Design review of a minibinder against the serine-protein kinase RsbW

The target was the serine-protein kinase RsbW from Archaea, and the sequence used may represent a single domain of the protein. The binding site lay on a mostly helical surface that combined acidic side chains with hydrophobic ones.

Target sequence: MVVMTMDVLENEQEITVVATMEQIPFISDFIEGLMSFVGFDLQKILEVQLAAEEACTNVAKYAYPGKDGMIHIVAKVSGDRLDLTIEDWGIPFNPTAHTVALSQASAEDRPIGGLGIHLIRNYVDGMFFEFCDGKNALTLVKNRN

Starting binder, 63 residues: MPIFSEEEVMELIREILKSGDPREVAEIFEELVELFEERGEEDAAELAKRILERLENYIERNQ

A model of the two together, with the target as the first chain:
């Protein structure tokens, strides 16, 4: 029984926070609230949260040496697809350009904070990077199905 | 002691999440953190801790 006529909306929601480790929980809460509202299951919510936290940690630690900058998050839902774009205005850095498949068979060969690109690639369905007009923009794609 | 790859840890996490009850899953992850720490699997322990923290936040929000 369809009780409501809720459409799958092309919505764009966004937040901006100071690029510090203390603000990352607020980004994670934003992601959970949006993804839960549009019907992603818990596994997919957790996977996107982990990927976004890793990307935002890199911004907080490395994008703005010697100063505080901003992280801007744009979430766009279209049908079954979430595009989560993480933007900063710090040092140009393409996390996808330095993808090196580690040949070692052990997770112990990777530092805990170095899960970076492997974590992001394993938890999302697509990943795109653009640097334009002083802005780094990393888009993570996750499908509901 | 088998060495846990990142892929093996991720597959274990996905299988545990399929059990469905977030509170039971959280209890399992608490045990996994202890197991990984006891065996010196520090990267696996840290990943499990991050997931446990997100799961605990989810449970609190849905109480």

One part of the target's site ran from Ser28 through Asp29 and Glu32 to Ser36. A central stretch placed Leu42, Ile45, Leu46 and Leu50 among the polar Gln43 and Gln49 and the acidic Glu47, Glu53 and Glu54. A third part comprised the loop residue Gly114 and the helical residues Leu115, His118, Leu119, Asn122 and Tyr123. The starting binder met the target mainly through its first and third helices.

All structures and binding outcomes described here were computational estimates, and none was measured experimentally. Each variant was made from, and compared with, the template, meaning the best design up to that point.

The substitution p.Leu17Met, in the binder's first helix, was predicted to be tolerated, with no clear gain. Leucine had rested against target Gln43 and Leu46, and methionine kept the same partners, while elsewhere binder Asp43 lost its contact with target Ile112. Both side chains are hydrophobic and similar in volume, which probably let either cover this patch. The starting design remained the template.

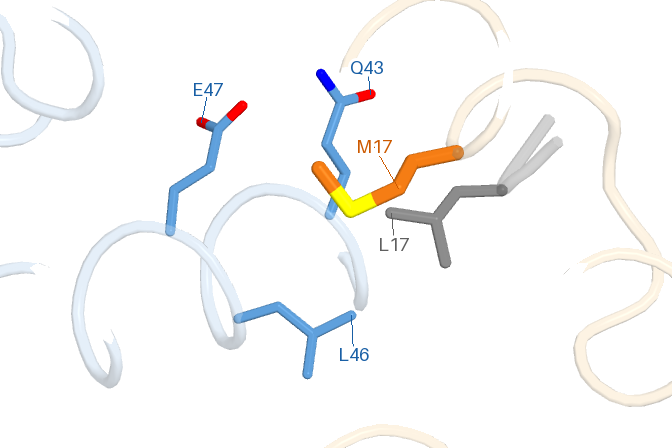
Close-up of p.Leu17Met, with the old side chain in gray, the new one in orange, and target Gln43, Leu46 and Glu47 in blue. Each close-up shows one of several predicted models, with close polar atoms joined by dashes; a bond that most other predictions lack is treated as absent in the text.

In the third helix, p.Arg61Asn scored level with the template and was not kept. Arginine had formed salt bridges with target Asp29 and Glu32 and had also lain against Glu32. The shorter, neutral asparagine gave up the ion pairs but stayed against Glu32 and hydrogen-bonded to it. The contact between binder Asp43 and target Ile112 again disappeared. A positive charge seemed dispensable at this position, perhaps because salt bridges on a protein surface often barely repay the cost of displacing water.

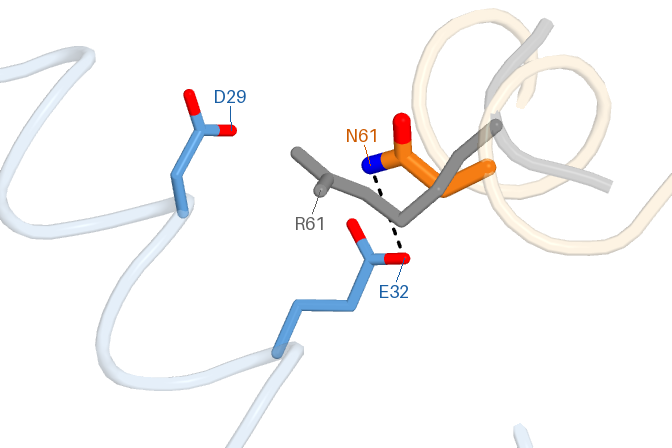
The p.Arg61Asn substitution beside target Asp29 and Glu32.

At the same position, p.Arg61His scored above the template and replaced it. Histidine likewise exchanged the salt bridges to target Asp29 and Glu32 for a hydrogen bond to Glu32, and it preserved the packing against that residue. Since asparagine had made the same contacts without a gain, these did not explain the difference. The flat, rigid imidazole ring may simply have fitted against the glutamate better than an amide or a long, flexible arginine.

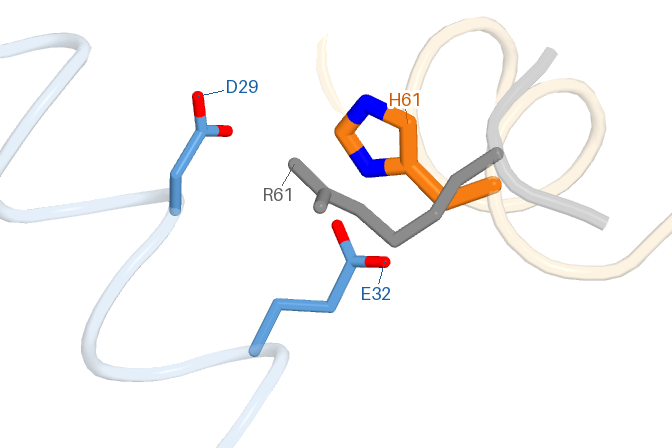
The p.Arg61His substitution with target Asp29 and Glu32.

The variant p.Arg54Tyr was predicted to diminish binding sharply and was discarded. Binder Arg54, on the third helix, lay against target Gln49 in the template, and in the starting design it had paired with target Glu53. With tyrosine, the binder could not be placed on the target with confidence, so no new contacts could be assigned. A stiff, neutral aromatic ring was plausibly a poor stand-in for a flexible cation beside this acidic stretch.

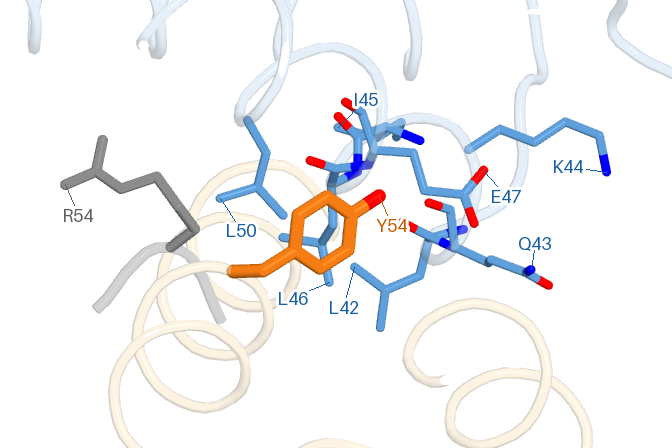
The p.Arg54Tyr variant laid onto the template's pose, with target residues including Leu42, Gln43, Leu46, Glu47 and Leu50.

One helical turn earlier, p.Arg50Trp scored far below the template, so the arginine stayed. Binder Arg50 had both leaned on target Glu53 and formed a salt bridge with it. The tryptophan variant gave no dependable model of the complex. Loss of the charge pairing was a likely cause, although the bulk of the indole could also have contributed.

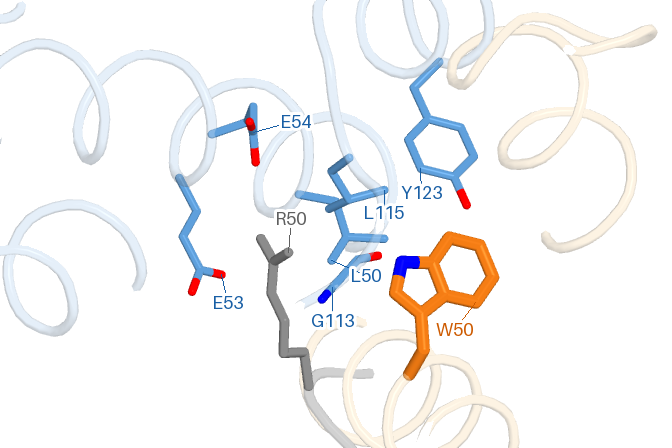
The p.Arg50Trp variant superimposed on the template's pose, near target Leu50, Glu53, Glu54, Leu115 and Tyr123.

The double substitution p.Lys18Phe/p.Tyr58Ser was predicted to be severely damaging and was not carried forward. Binder Lys18, in the first helix, had only grazed target Gln43, whereas binder Tyr58, in the third, had packed against target Glu32 and Leu42. The variant's position on the target was uncertain. Serine cannot supply the broad surface of an aromatic ring, which made the loss of Tyr58 a reasonable suspect. However, the other substitution removed a positive charge and added a bulky hydrophobe, and neither was tested alone.

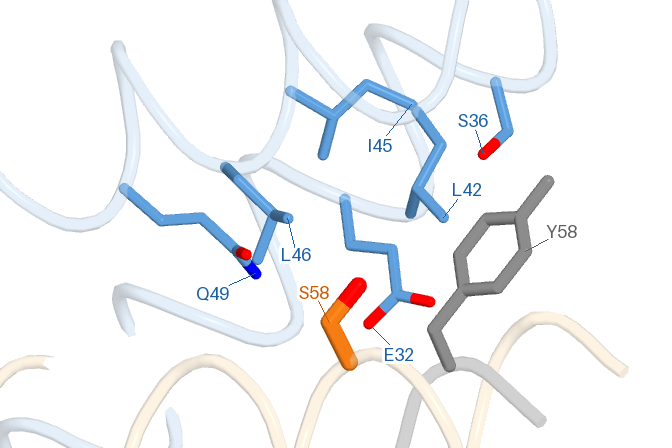
The p.Tyr58Ser substitution among target Glu32, Ser36, Leu42, Ile45, Leu46 and Gln49.

Shortening a third-helix side chain with p.Leu55Ala was predicted to boost binding, and this variant became the template. Leucine had sat against target Leu42, while alanine made only marginal contact with target Leu46. The contacts therefore offered no direct explanation. One possibility was that the smaller residue, which also favors helix formation, let its neighbors settle more comfortably against the target's leucines.

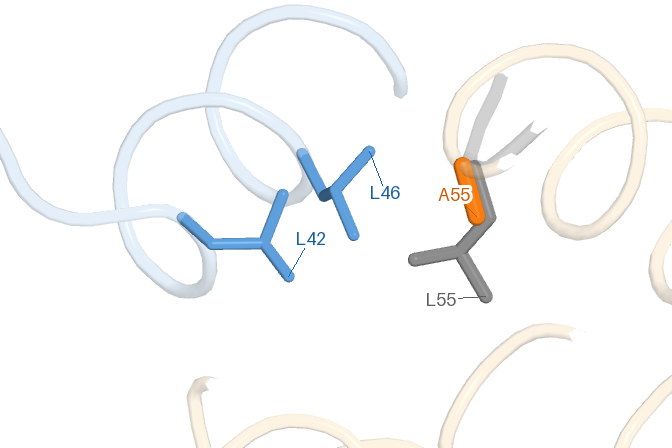
Close-up of p.Leu55Ala with target Leu42 and Leu46.

Near the binder's C-terminus, p.Asn62His made no appreciable difference to predicted binding. Asparagine had been at the edge of contact with target Glu32. Histidine packed against that glutamate and added a hydrogen bond to target Ser36. The extra interactions brought no evident benefit, possibly because a chain end tends to be mobile and well solvated, and the template kept Asn62.

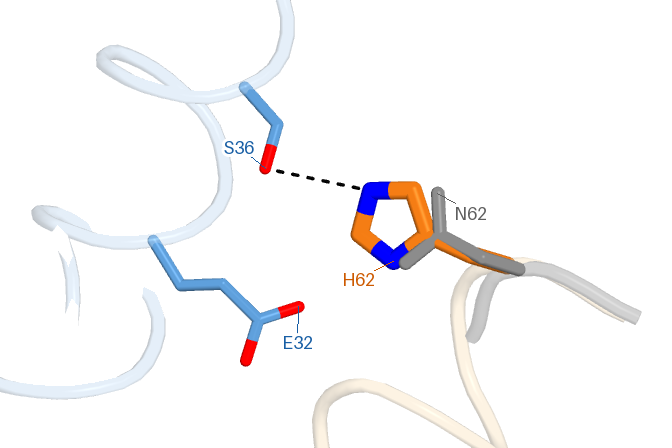
The p.Asn62His substitution next to target Glu32 and Ser36.

In the loop between the first and second helices, p.Asp21Phe scored far below the template and was dropped. Binder Asp21 had scarcely reached target Leu42, and the variant had no reliable bound arrangement, so lost contacts could not account for so large an effect. Aspartate just ahead of a helix often caps it and shapes the preceding turn. Phenylalanine might have disturbed that geometry, and with it the adjacent binder Pro22, which had rested on target Leu42 in the starting design.

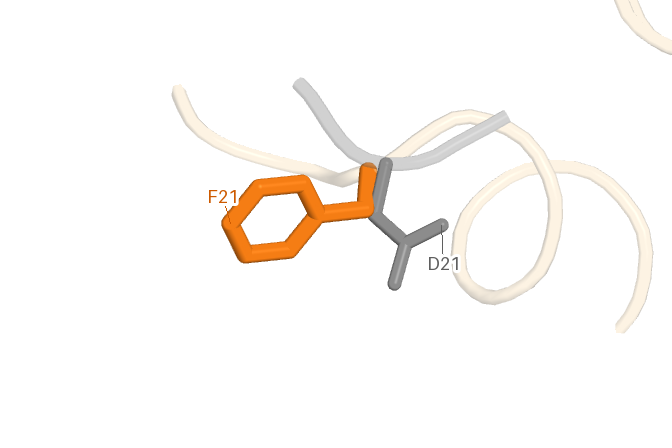
Close-up of p.Asp21Phe, with no target residue near enough to be drawn.

For p.Arg14Tyr, in the first helix, the prediction was a large loss of binding, and the template was unchanged. Binder Arg14 only brushed target Gln43, Glu47 and Asn122 in this template, although in the starting design it had formed a salt bridge with Glu47 and a hydrogen bond to the Asn122 backbone. No trustworthy placement emerged for the variant. The template's faint contacts did not explain the size of the loss, but the position may have needed a positive charge or lacked room for a rigid ring.

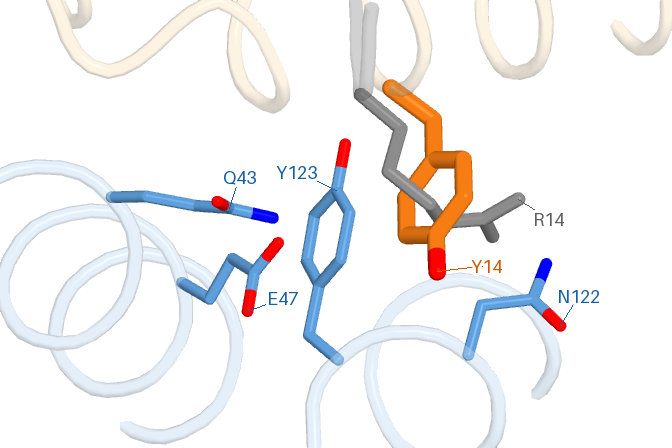
The p.Arg14Tyr substitution with target Gln43, Glu47, Asn122 and Tyr123.

The pair p.Glu6Asn/p.Leu47Val was predicted to be advantageous, and both substitutions entered the template. In the first helix, binder Glu6 had lain against target Leu115, whereas asparagine hydrogen-bonded to the backbone of target Gly114 and packed against target Leu119. In the third helix, binder Leu47 had hardly touched target Leu50, whereas valine made contact with target Leu115. Binder Met10 also gained a hydrogen bond from its backbone to target Tyr123. A short neutral amide and a compact hydrophobe plausibly suited a region of loop backbone and leucines, but the gain could not be assigned to either substitution alone.

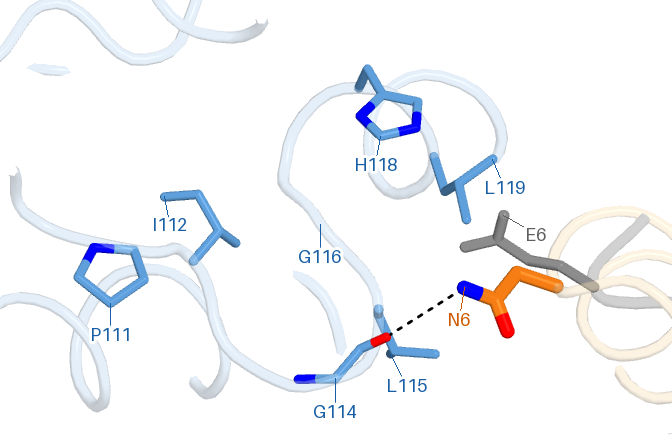
The p.Glu6Asn substitution amid target residues including Ile112, Gly114, Leu115, His118 and Leu119.

Combining p.Glu7Lys/p.Arg54Ala gave a variant that scored far below the template and was set aside. Binder Glu7 had no consistent contact with the target, while binder Arg54 by now packed against target Ser28 and Gln49 and formed a salt bridge with target Glu53. The resulting complex was too uncertain to interpret. Removing the arginine was the likelier cause, given its contacts and the earlier tyrosine result, though the charge reversal at binder position 7 could not be excluded.

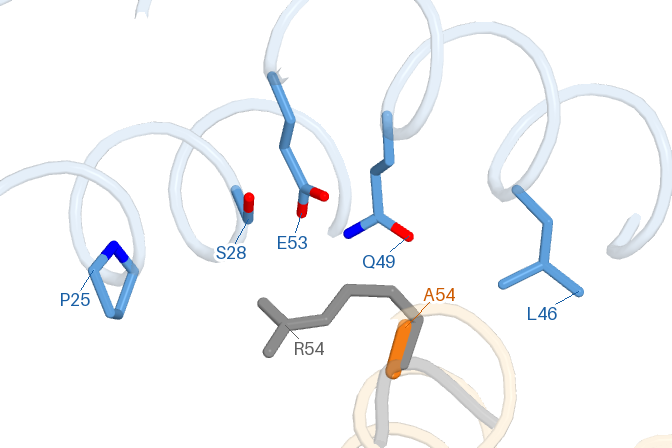
The p.Arg54Ala substitution, laid onto the template's pose, with target Pro25, Ser28, Leu46, Gln49 and Glu53.

With p.Arg50Glu/p.Arg54Asn, predicted binding fell steeply, and the template retained both arginines. Binder Arg50 had hydrogen-bonded to the backbone of target Leu50 and formed salt bridges with target Glu53 and Glu54. Binder Arg54 had shared Glu53 while touching target Ser28 and Gln49. The variant could not be positioned reliably. It removed both positive charges and introduced a carboxylate where the binder had faced glutamates, so electrostatic repulsion was a natural reading, although the share of each substitution was unresolved.

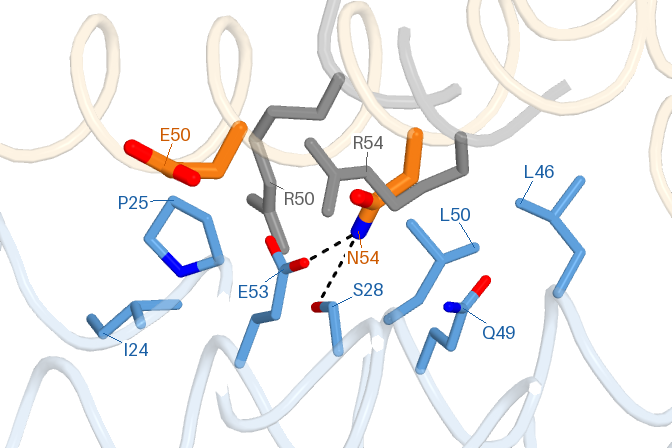
Close-up of p.Arg50Glu/p.Arg54Asn with target residues including Ser28, Leu46, Gln49, Leu50 and Glu53.

Back in the first helix, p.Met10Val scored above the template and was adopted. Methionine had packed against target Leu115, Leu119 and Tyr123. Valine instead met target His118 and Asn122 along with Tyr123, and its backbone kept the hydrogen bond to Tyr123. The neighboring binder Val9 also picked up a contact with target Leu115. The short, branched side chain may have let the helix seat more closely on this patch, with less flexibility to lose than methionine.

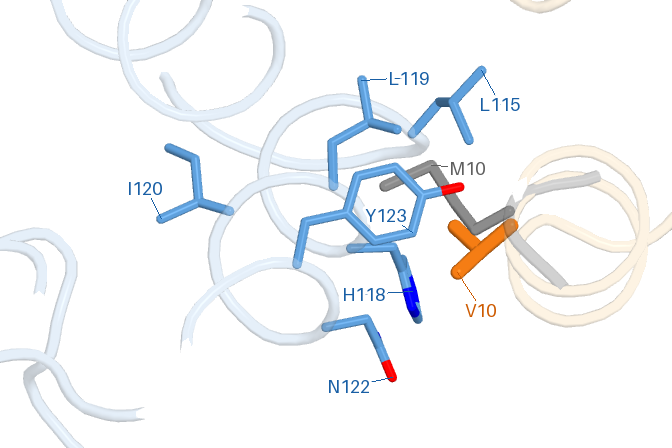
The p.Met10Val substitution facing target Leu115, His118, Leu119, Asn122 and Tyr123.

Trimming that residue further with p.Val10Ala was predicted to diminish binding, so valine was retained. The backbone hydrogen bond to target Tyr123 survived, but the packing against target His118, Asn122 and Tyr123 was lost. Taken with the methionine result, this suggested a preferred size and shape at binder position 10, with a lone methyl group too small to reach the surface.

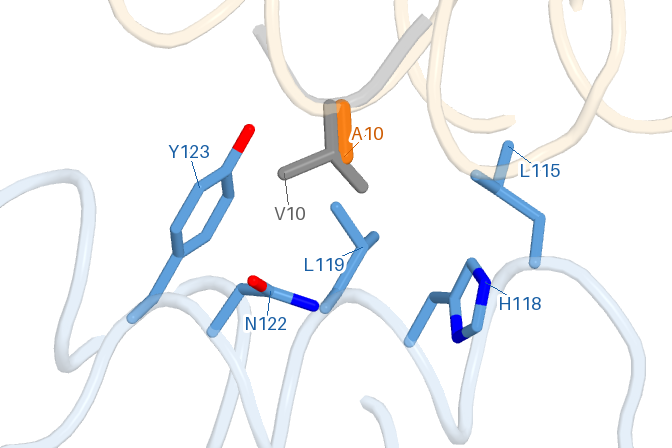
Close-up of p.Val10Ala with target Leu115, His118, Leu119, Asn122 and Tyr123.

The variant p.Glu7Leu scored about the same as the template and was not taken up. In this template binder Glu7 lay against target His118, and leucine did likewise. Since an acidic and a hydrophobic side chain served about equally, the contact appeared to depend little on charge or polarity.

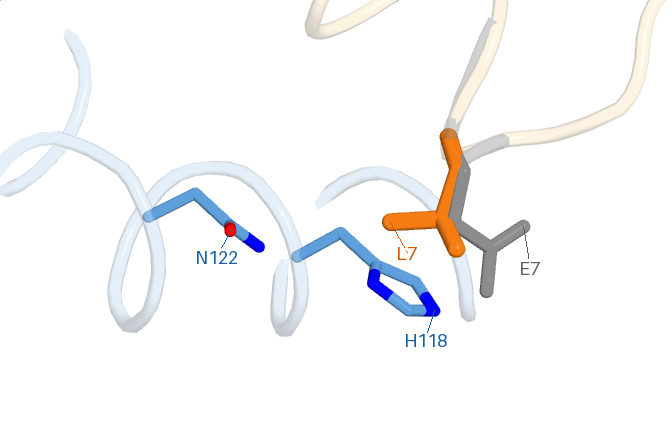
The p.Glu7Leu substitution beside target His118 and Asn122.

The substitution p.Arg14Lys was predicted to be tolerated without benefit, leaving the template as it was. Binder Arg14 had hydrogen-bonded to the backbone of target Asn122 and rested on target Tyr123. Lysine kept the Tyr123 contact but lost the hydrogen bond, while binder Val10 gained a contact with target Leu119. Set against the large loss with tyrosine, this implied that a long, flexible, positively charged side chain mattered more than that particular hydrogen bond.

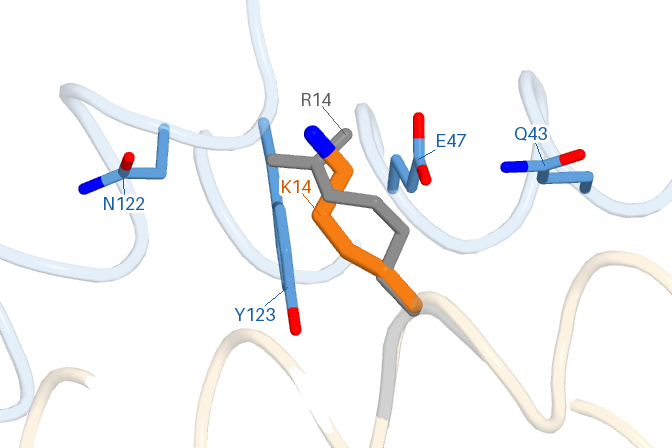
The p.Arg14Lys substitution near target Gln43, Glu47, Asn122 and Tyr123.

The best design overall carried p.Glu6Asn/p.Met10Val/p.Leu47Val/p.Leu55Ala/p.Arg61His. It scored far above the starting design, and its interface was predicted with confidence.

Final binder sequence: MPIFSNEEVVELIREILKSGDPREVAEIFEELVELFEERGEEDAAEVAKRILERAENYIEHNQ

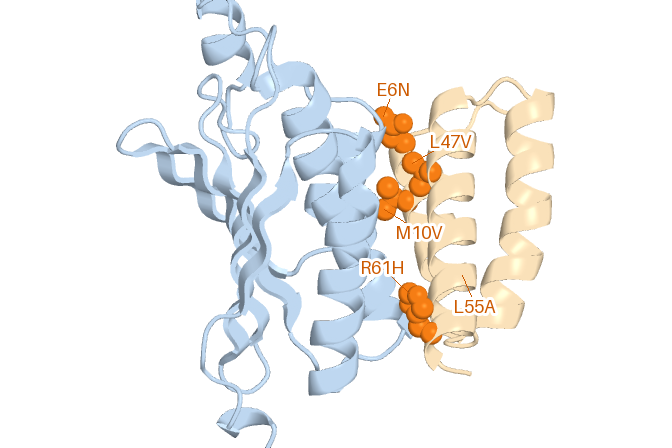
The whole final complex, with the target in pale blue, the binder in pale orange, and the side chains that differ from the start as orange spheres.

The predictions favored a binder that answered target Glu53 and Glu54 with arginines at positions 50 and 54. Around this charged center, binder Leu17, Pro22, Ile51 and Tyr58 covered target Leu42, Leu46 and Leu50. Methionine was an acceptable alternative at binder position 17, and alanine was preferred to leucine at 55. Opposite target Glu32, histidine was the best residue tried at binder position 61, where a salt bridge appeared unnecessary.

On the target patch from Gly114 to Tyr123, the predictions favored compact binder side chains: valine over methionine or alanine at position 10, and Asn6 with Val47, which were tested only together. Binder position 14 suited a long cation, either arginine or lysine, while positions 7 and 62 accepted leucine and histidine respectively without gain. The binder changes to avoid, on these predictions, were the aromatic replacements tried at 14, 50 and 54, phenylalanine in place of the loop residue Asp21, combinations that stripped the positive charge from 50 or 54, and serine at 58 together with phenylalanine at 18.